Reading an antibody interface on a ThiS family protein

The target is a ThiS family protein from Archaea, and the sequence used here may be one domain of a longer protein. ThiS proteins are small sulfur carriers with a ubiquitin-like fold. The binder is an antibody Fv, a heavy-chain variable domain paired with a light-chain variable domain. Every structure here is a computed model, and each change in binding was judged by a predictive model, not at the bench.

Target sequence: MKIRVKLIPQNTYQEINIKKGSTVIDLLRTIHRTPDSVIVLKNKTPLPVDDIILDNQELSIIQVASGG
Starting design, heavy chain and light chain: VH: QVQLVQSGGEVKKPGASVKVSCKASGYSFTYYFISWVRQAPGQGLEWMGWIYPDNGKTNYEQKFQGRVTMTTDTSTGTAYMELRSLTSDDTAVYYCARSQYFRASGIFQLAMDVWGQGTTVTVSS VL: DIQLTQSPDSLAVSLGERATINCKSSQSLYYSLIEKNLLAWYQQKPGQPPKLLIYWADLRQSGVPDRFSGSGSGTDFTLTISSLQAEDVAVYYCQQLYSSPLTFGGGTKVDIK

A model of the two together, with the target as the first chain:
């Protein structure tokens, strides 16, 4: 299935092919990001890492500083 | 289903320590923060601190700094909170709660979406 | 530390009427990177742990009835129960998630008139 991700603050888009039933964690691994370095949003609502991603979904991924 | 199950209530004398456990199930334990919150009888909620199980990083409220230790065992999905040098002012129900993950400057957690049932700690002489 | 002041301390509302609870922060809770206010609302019934109702000031947690809504920005926030039900009798707490320590408001007790 295909999803579109918007990378912030760069405001660039990336189209991602992932396996049906993939979670937010699986998406982050596909784009080489870690859960502790980003915020993943759907329509300005944050998504838990365990949420299933839907086909043709558009997500925003906000790069943040890795903190302790 | 997502669940946090805490250890049973305890009665302690002043000067003792208590260690409360919080067993998580039904979700990816290492990717969510665990916060500890206490509530004295008839009082409001008091945030004590959080731990991030993925790397063991902690953040403690200043009044507990030096008296509290928060740890996790990722192999069992269990969080622990140890409070030392107990006084009667530490009599409370102690809760663990899961926070939705993400890390950003000034926003380590979204909110506490799943709570344990609470552990009553009574400190009396 | 950020102080949260809730008002009123208690209120009594007739069944089916609107209940309004206020939370005032000593500092702005607006976080510009995500364009959201970092405030949550919880419900606590006697003998139970708190239950999350609202996060980021106006986002309803899954499974929370539509009669619960959050509003406000900056320093002034409101929890509204549009039609009070018997099961809504509880103490309600706001919490700021802007900076440590992640402080709570003092609570507002809601009863049926």
């Amino acid at each position: 299935m295909k999803i579109r991700v918007k990378l912030i603050p760069q405001n660039t888009y990336q189209e991602i092919n992932i396996k049906k039933g993939s979670t937010v964690i699986d998406l982050l691994r596909t784009i080489h990001r870690t859960p502790d370095s980003v915020i993943v949003l759907k329509n300005k609502t944050p998504l838990p890492v365990d949420d299933i991603i839907l086909d043709n979904q558009e997500l925003s991924i906000i790069q943040v500083a890795s903190g302790g | 289903q997502v669940q946090l199950v805490q250890s049973g209530g305890e009665v302690k004398k002043p000067g003792a320590s208590v260690k409360v456990s919080c067993k998580a199930s039904g979700y990816s334990f290492t990717y969510y923060f665990i916060s500890w919150v206490r509530q004295a009888p008839g009082q409001g909620l008091e945030w004590m601190g959080w731990i991030y199980p993925d790397n063991g990083k902690t953040n403690y409220e200043q009044k507990f700094q030096g008296r509290v230790t928060m740890t996790t065992d990722t192999s069992t999905g269990t969080a622990y909170m140890e409070l030392r040098s107990l006084t009667s002012d530490d009599t409370a129900v102690y809760y663990c709660a899961r926070s939705q993950y993400f890390r950003a400057s000034g926003i380590f957690q979204l909110a506490m979406d799943v709570w344990g049932q609470g552990t009553t700690v009574t400190v009396s002489s | 530390d950020i102080q949260l002041t809730q008002s009123p301390d208690s209120l009594a509302v007739s069944l089916g009427e609107r209940a309004t609870i206020n939370c005032k922060s000593s500092q702005s809770l607006y976080y510009s990177l995500i364009e959201k206010n970092l405030l949550a609302w919880y419900q606590q019934k006697p003998g139970q742990p708190p239950k999350l109702l609202i996060y980021w000031a106006d986002l309803r947690q899954s499974g929370v009835p539509d009669r619960f809504s959050g509003s406000g920005s900056g320093t002034d926030f409101t929890l509204t129960i549009s039609s009070l039900q018997a099961e809504d009798v509880a103490v309600y707490y706001c919490q700021q998630l802007y900076s440590s320590p992640l402080t709570f408001g003092g609570g507002t007790k809601v009863d049926i008139k």

Residues are counted sequentially along each chain as shown, not by an antibody numbering scheme.

In its predicted pose, the starting design sits on a mostly greasy patch of the target edged with charge. Heavy-chain Tyr31 and Tyr32, in the first CDR, pack around target Val49, with Tyr31 also against Ile25 and Pro35. Nearby, heavy-chain Ser28 hydrogen-bonds to target Asp50 through both its backbone and its side chain. Heavy-chain Tyr52 packs on target Asp36, and heavy-chain Arg103 forms a salt bridge with that same aspartate. The rest of the third heavy-chain CDR lies over the target: Gln100 on Pro48, Phe102 on Ile39, Ala104 on Val64 and Leu110 on Pro46. The light chain covers the other side, with Leu33 on target Ile62, Tyr55 on Pro46, and Trp56 on Leu41 and Pro46. This is the first incumbent, the design to which the next is compared.

The first design makes one swap, heavy-chain p.Tyr31Trp. Tyr31 packs on target Ile25, Pro35 and Val49, and tryptophan keeps the aromatic character while adding bulk. The design is predicted to destabilize the complex, so the incumbent stays. The model does not place Trp31 with confidence, so no new contacts can be read. A likely reason is that the larger ring system does not fit the space that tyrosine fills.

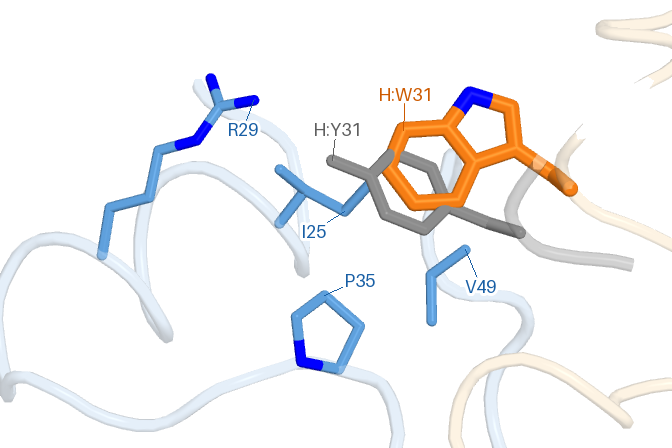
Close-up of heavy-chain p.Tyr31Trp, with the old side chain gray, the new one orange and target residues Ile25, Arg29, Pro35 and Val49 blue. The close-ups each come from a single predicted structure, whose polar contacts are dashed; the description keeps to bonds found in a majority of the models.

The next design carries three heavy-chain swaps, p.Tyr31Val/p.Tyr32His/p.Arg103Tyr. Tyr31 has the contacts just described, Tyr32 packs on target Val49 and Asp50, and Arg103 packs on target Asp36 and pairs with its charge. Together the swaps come out behind in the prediction, and the incumbent is kept. None of the new side chains has a trustworthy position. The design gives up two tyrosines and a salt bridge at once, which probably costs binding, but it cannot say which loss matters most.

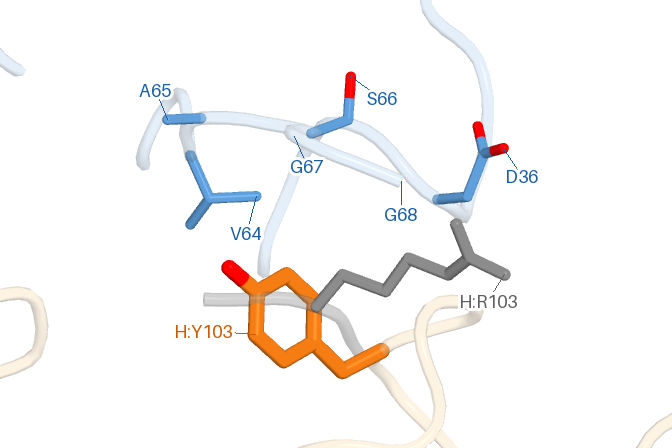
Close-up of heavy-chain p.Arg103Tyr, with target residues Asp36, Val64, Ala65, Ser66, Gly67 and Gly68.

Heavy-chain p.Ser28Val comes next. Ser28 holds target Asp50 by hydrogen bonds from both backbone and side chain, and valine's side chain cannot hydrogen-bond at all. The swap is nonetheless predicted to be harmless: the design ranks level with the incumbent, which stays in place. Val28 keeps only a slight contact with Asp50, while heavy-chain Tyr31 loses its packing on target Pro35 and heavy-chain Ala104 its packing on Val64. The contacts do not explain why these losses carry no predicted cost.

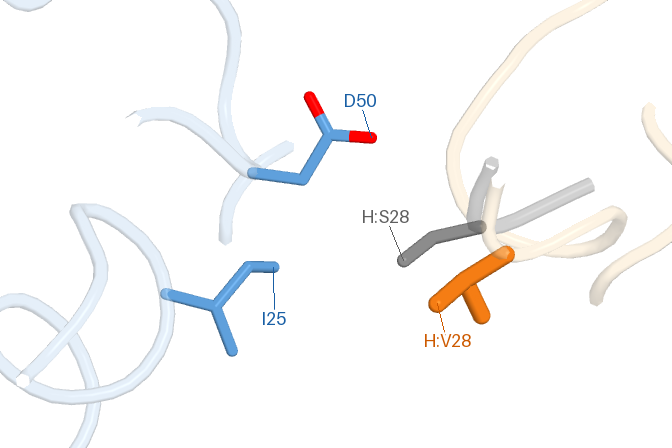
Close-up of heavy-chain p.Ser28Val, with target residues Ile25 and Asp50.

Attention moves to the light chain with p.Trp56Asp. Trp56 lays its broad aromatic surface on target Leu41 and Pro46. The aspartate version scores below the incumbent, which is retained. Asp56 has no reliable modelled position. The inference is simple: a small, charged side chain cannot replace a large aromatic one against leucine and proline.

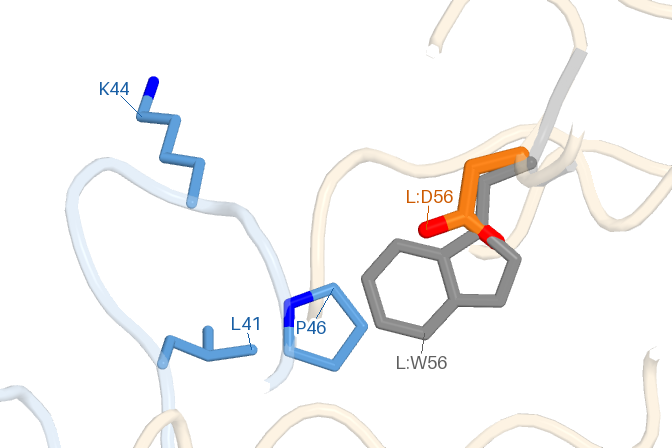
Close-up of light-chain p.Trp56Asp, the variant laid onto the earlier design's pose, with target residues Leu41, Lys44 and Pro46.

Light-chain p.Leu59Asp tests a neighbor at the rim. Leu59 makes only slight contact with target Lys44, Thr45 and Pro46, and an aspartate here might be hoped to attract the lysine. The swap is predicted to be harmful, and the incumbent does not change. Asp59 is not confidently placed, so no pairing with Lys44 can be claimed. Perhaps the lost greasy surface outweighs any attraction between the charges.

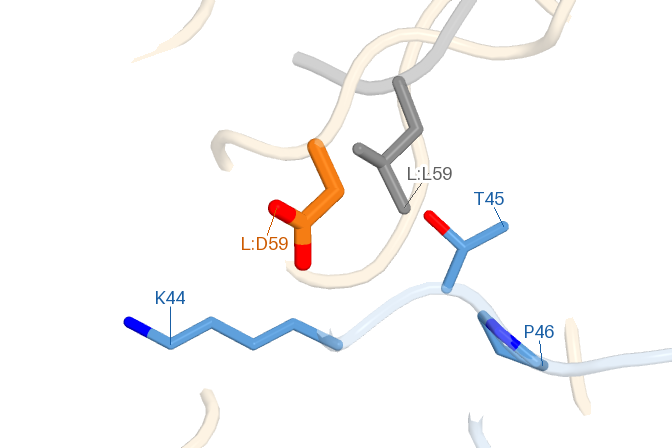
Close-up of light-chain p.Leu59Asp, with target residues Lys44, Thr45 and Pro46.

In light-chain p.Lys36Ser, a long, positively charged side chain gives way to a short, neutral one. Lys36 lies at the edge of the site, just touching target Lys44. The design ranks higher than the incumbent and takes its place, so Ser36 is carried forward. Ser36 itself has no lasting contact with the target. The gain may come from removing one of two like charges that sat close together.

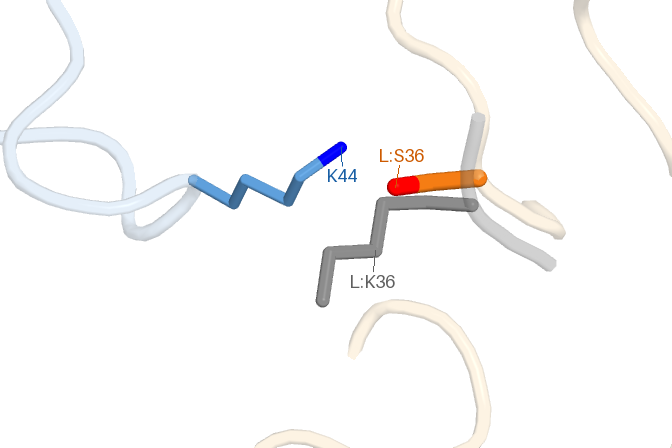
Close-up of light-chain p.Lys36Ser, with target residue Lys44.

Built on that incumbent, the next design joins three heavy-chain swaps, p.Thr30Arg/p.Phe33Ser/p.Arg103Leu. Neither Thr30 nor Phe33 has a steady contact with the target, and Arg103, which began with a salt bridge, now only grazes target Asp36. The combination is predicted to stabilize the complex and becomes the incumbent, with all three swaps carried forward. Arg30 and Ser33 still have no steady target contact, and Leu103 touches Asp36 as lightly as the arginine did. The contacts therefore do not show where the gain comes from, and no single swap can be given the credit.

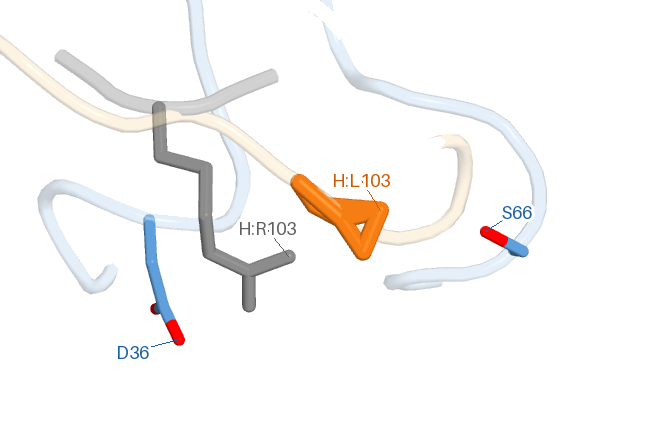
Close-up of heavy-chain p.Arg103Leu, the old binder laid onto the new pose, with target residues Asp36 and Ser66.

Heavy-chain p.Gln100Leu trades a polar side chain for a greasy one of similar size. Gln100 now has only a light contact with target Pro48. The prediction sees no real difference, and the incumbent stays. Leu100 rests on Pro48 just as lightly, so the side chain's polarity probably matters little at such a loose contact.

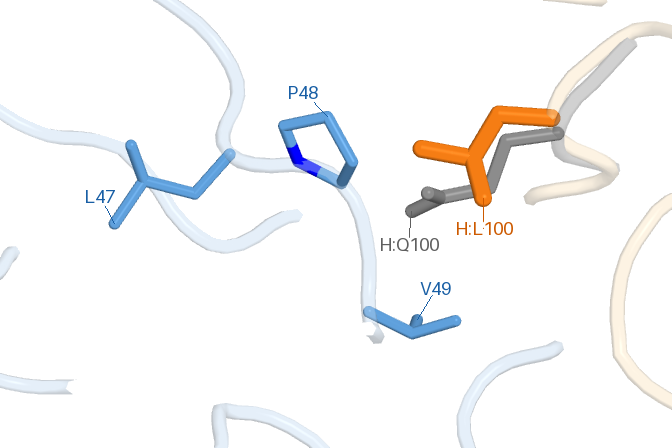
Close-up of heavy-chain p.Gln100Leu, with target residues Leu47, Pro48 and Val49.

Light-chain p.Leu33Glu places a charge where a greasy residue packs on target Ile62. This design comes out behind the incumbent in the prediction and is not carried forward. Glu33 keeps only a marginal contact with Ile62. Isoleucine offers nothing to pair with a negative charge, which is the likely reason that glutamate suits this spot poorly.

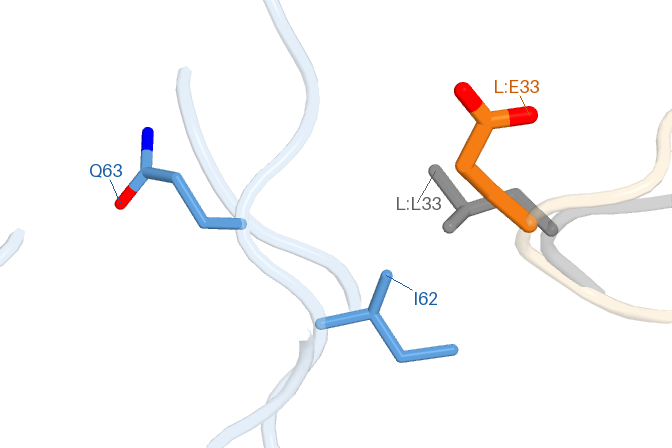
Close-up of light-chain p.Leu33Glu, with target residues Ile62 and Gln63.

Three swaps across both chains follow: heavy-chain p.Tyr27Lys/p.Gln100Trp with light-chain p.Trp56Val. Tyr27 lightly touches target Asp50, Gln100 lightly touches Pro48, and Trp56 packs on Leu41 and Pro46. Taken together they are predicted to destabilize the complex, and the incumbent holds. Trp100 does now pack on Pro48, but Lys27 and Val56 have no steady target contact. Heavy-chain Ser28 also loses both hydrogen bonds to Asp50, and light-chain Tyr55 its packing on Pro46. The new tryptophan contact apparently does not make up for the combined losses, whose separate costs remain unknown.

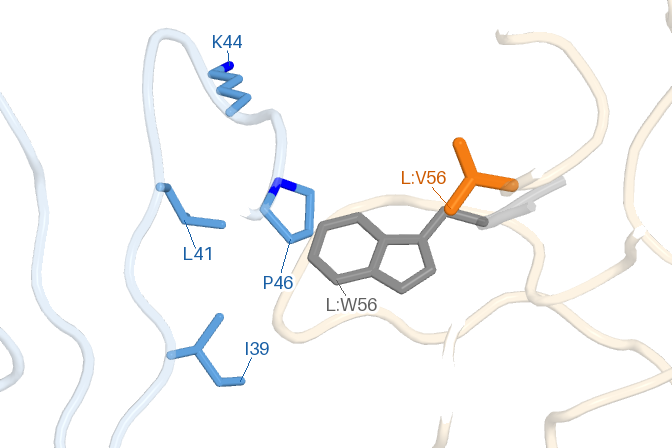
Close-up of light-chain p.Trp56Val, with target residues Ile39, Leu41, Lys44 and Pro46.

Heavy-chain p.Tyr52Ser removes a large aromatic side chain that packs on target Asp36. The design scores below the incumbent, which remains. Ser52 does not reach the target steadily. Heavy-chain Tyr31 gains packing on Val49, but Ser28 loses a hydrogen bond to Asp50, and heavy-chain Asp54 now lies near Asp36, negative beside negative. Serine is probably too small to cover the surface that tyrosine covers.

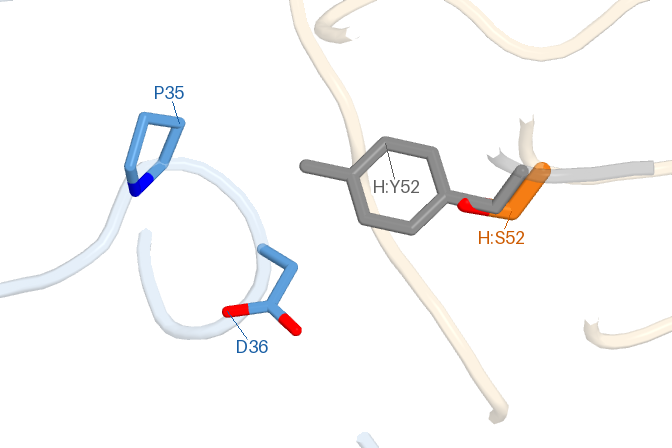
Close-up of heavy-chain p.Tyr52Ser, with target residues Pro35 and Asp36.

Heavy-chain p.Ser105Leu changes a residue in the third CDR that has no steady contact with the target. The larger, greasy side chain is predicted to be neutral, and the incumbent is unchanged. Leu105 makes no steady contact either, which fits a position facing away from the interface.

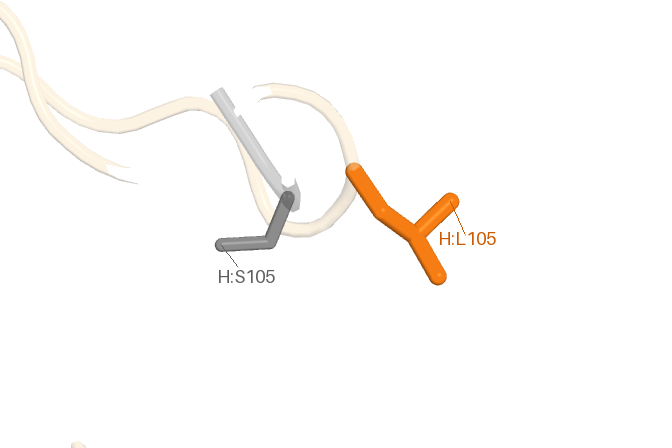
Close-up of heavy-chain p.Ser105Leu, with no target residue close enough to be drawn.

The light chain returns with p.Trp56Phe, the mildest swap so far at this position, since one aromatic residue replaces another. Trp56 is still packed on target Leu41 and Pro46. The design ranks far lower than the incumbent, which stays. Phe56 keeps the packing on Pro46 but loses Leu41. The smaller ring probably covers too little surface, though one lost contact hardly accounts for so large a predicted drop.

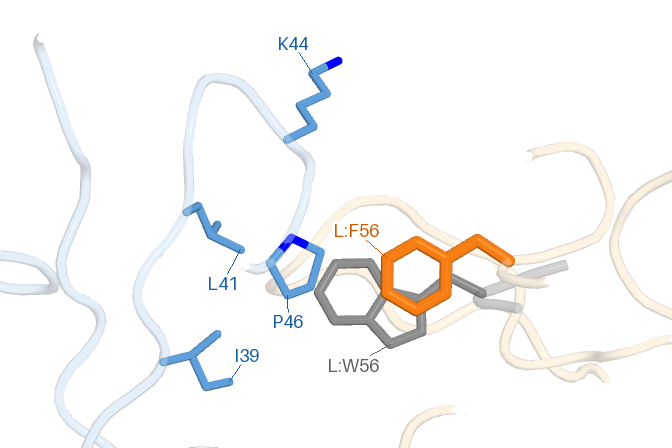
Close-up of light-chain p.Trp56Phe, with target residues Ile39, Leu41, Lys44 and Pro46.

Heavy-chain p.Ser105Lys puts a positive charge at the position that leucine occupied two designs ago. Ser105 still has no steady target contact. Again the prediction barely moves, and the incumbent is kept. Lys105 reaches nothing on the target, although neighboring Ala104 gains packing on Val64. With greasy and charged side chains both tolerated, position 105 seems to lie outside the interface.

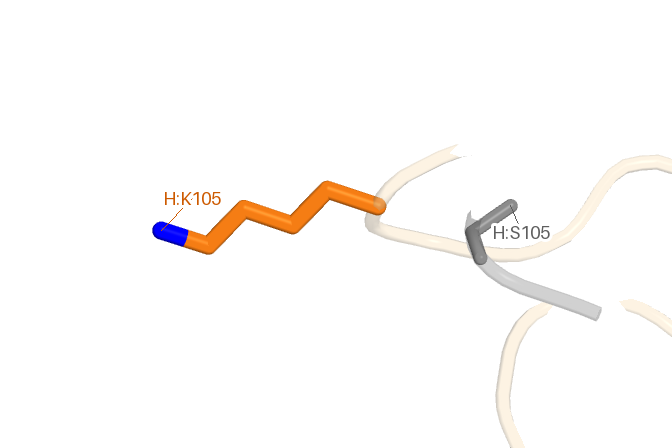
Close-up of heavy-chain p.Ser105Lys, with no target residue close enough to be drawn.

Heavy-chain p.Leu110Gly strips a whole side chain from a residue that packs on target Pro46. The design comes out ahead in the prediction and becomes the incumbent, carrying Gly110 with it. Gly110 has no steady target contact, while light-chain Leu33 gains packing on target Pro9. One lost contact and one gained do not settle the matter, but removing the bulk may let the surrounding loops sit better.

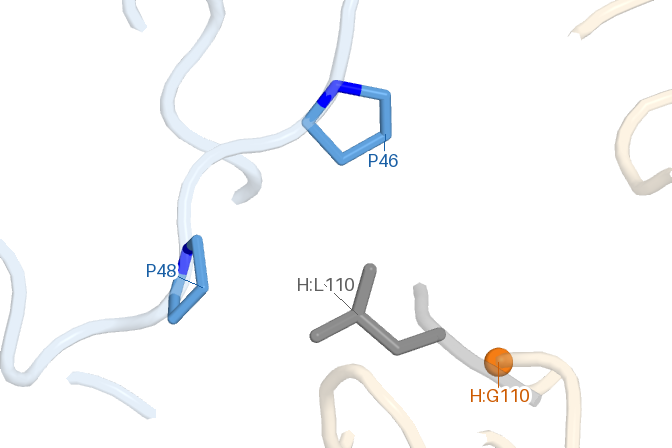
Close-up of heavy-chain p.Leu110Gly, with target residues Pro46 and Pro48.

That incumbent is the overall best, and it is predicted to bind far better than the starting design. It differs by heavy-chain p.Thr30Arg/p.Phe33Ser/p.Arg103Leu/p.Leu110Gly and light-chain p.Lys36Ser.

Best design, heavy chain and light chain: VH: QVQLVQSGGEVKKPGASVKVSCKASGYSFRYYSISWVRQAPGQGLEWMGWIYPDNGKTNYEQKFQGRVTMTTDTSTGTAYMELRSLTSDDTAVYYCARSQYFLASGIFQGAMDVWGQGTTVTVSS VL: DIQLTQSPDSLAVSLGERATINCKSSQSLYYSLIESNLLAWYQQKPGQPPKLLIYWADLRQSGVPDRFSGSGSGTDFTLTISSLQAEDVAVYYCQQLYSSPLTFGGGTKVDIK

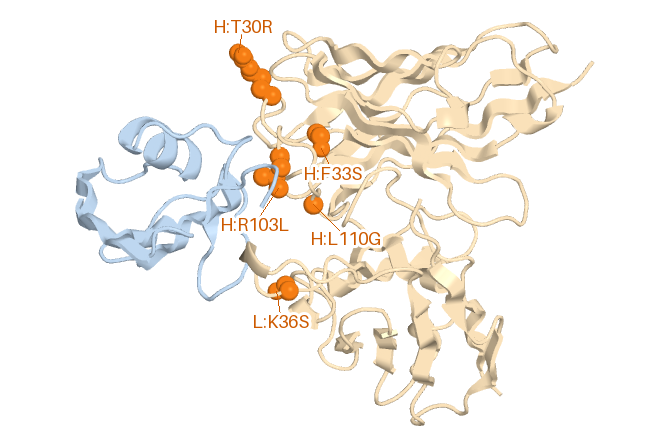
The whole final complex, target pale blue and binder pale orange, with the side chains that differ from the start shown as orange spheres.

Its modelled interface, held with moderate confidence, centers on the third heavy-chain CDR. Leu103 packs on target Val38, Ile39 and Val64, Phe108 on Ile39 and Val64, and Tyr101 on Ile39 and Pro46. Heavy-chain Tyr32 hydrogen-bonds to target Val49 and Asp50.

What, then, do the predictions favor against this target? Chiefly, broad greasy and aromatic side chains over its exposed isoleucine, leucine, valine and proline. Light-chain position 56 wants tryptophan: aspartate and even phenylalanine fare worse alone, and valine does so in company. Light-chain 33 favors leucine over glutamate, and light-chain 59 favors leucine over aspartate, despite the nearby lysine. Heavy-chain 52 favors tyrosine over serine beside Asp36. Heavy-chain 31 favors tyrosine over tryptophan, while the evidence against valine there, and for tyrosine at 32, comes only from a combined design.

Elsewhere there is more freedom. Heavy-chain 28 tolerates valine, 100 tolerates leucine, and 105 accepts leucine or lysine. Heavy-chain 110 does better with no side chain, so more contact is not always better. At heavy-chain 103, leucine belongs to a favored trio and tyrosine to a disfavored one, so neither is judged alone. The things to avoid are charge set against the greasy patch, small residues in place of the key aromatics, and probably positive charge close to target Lys44.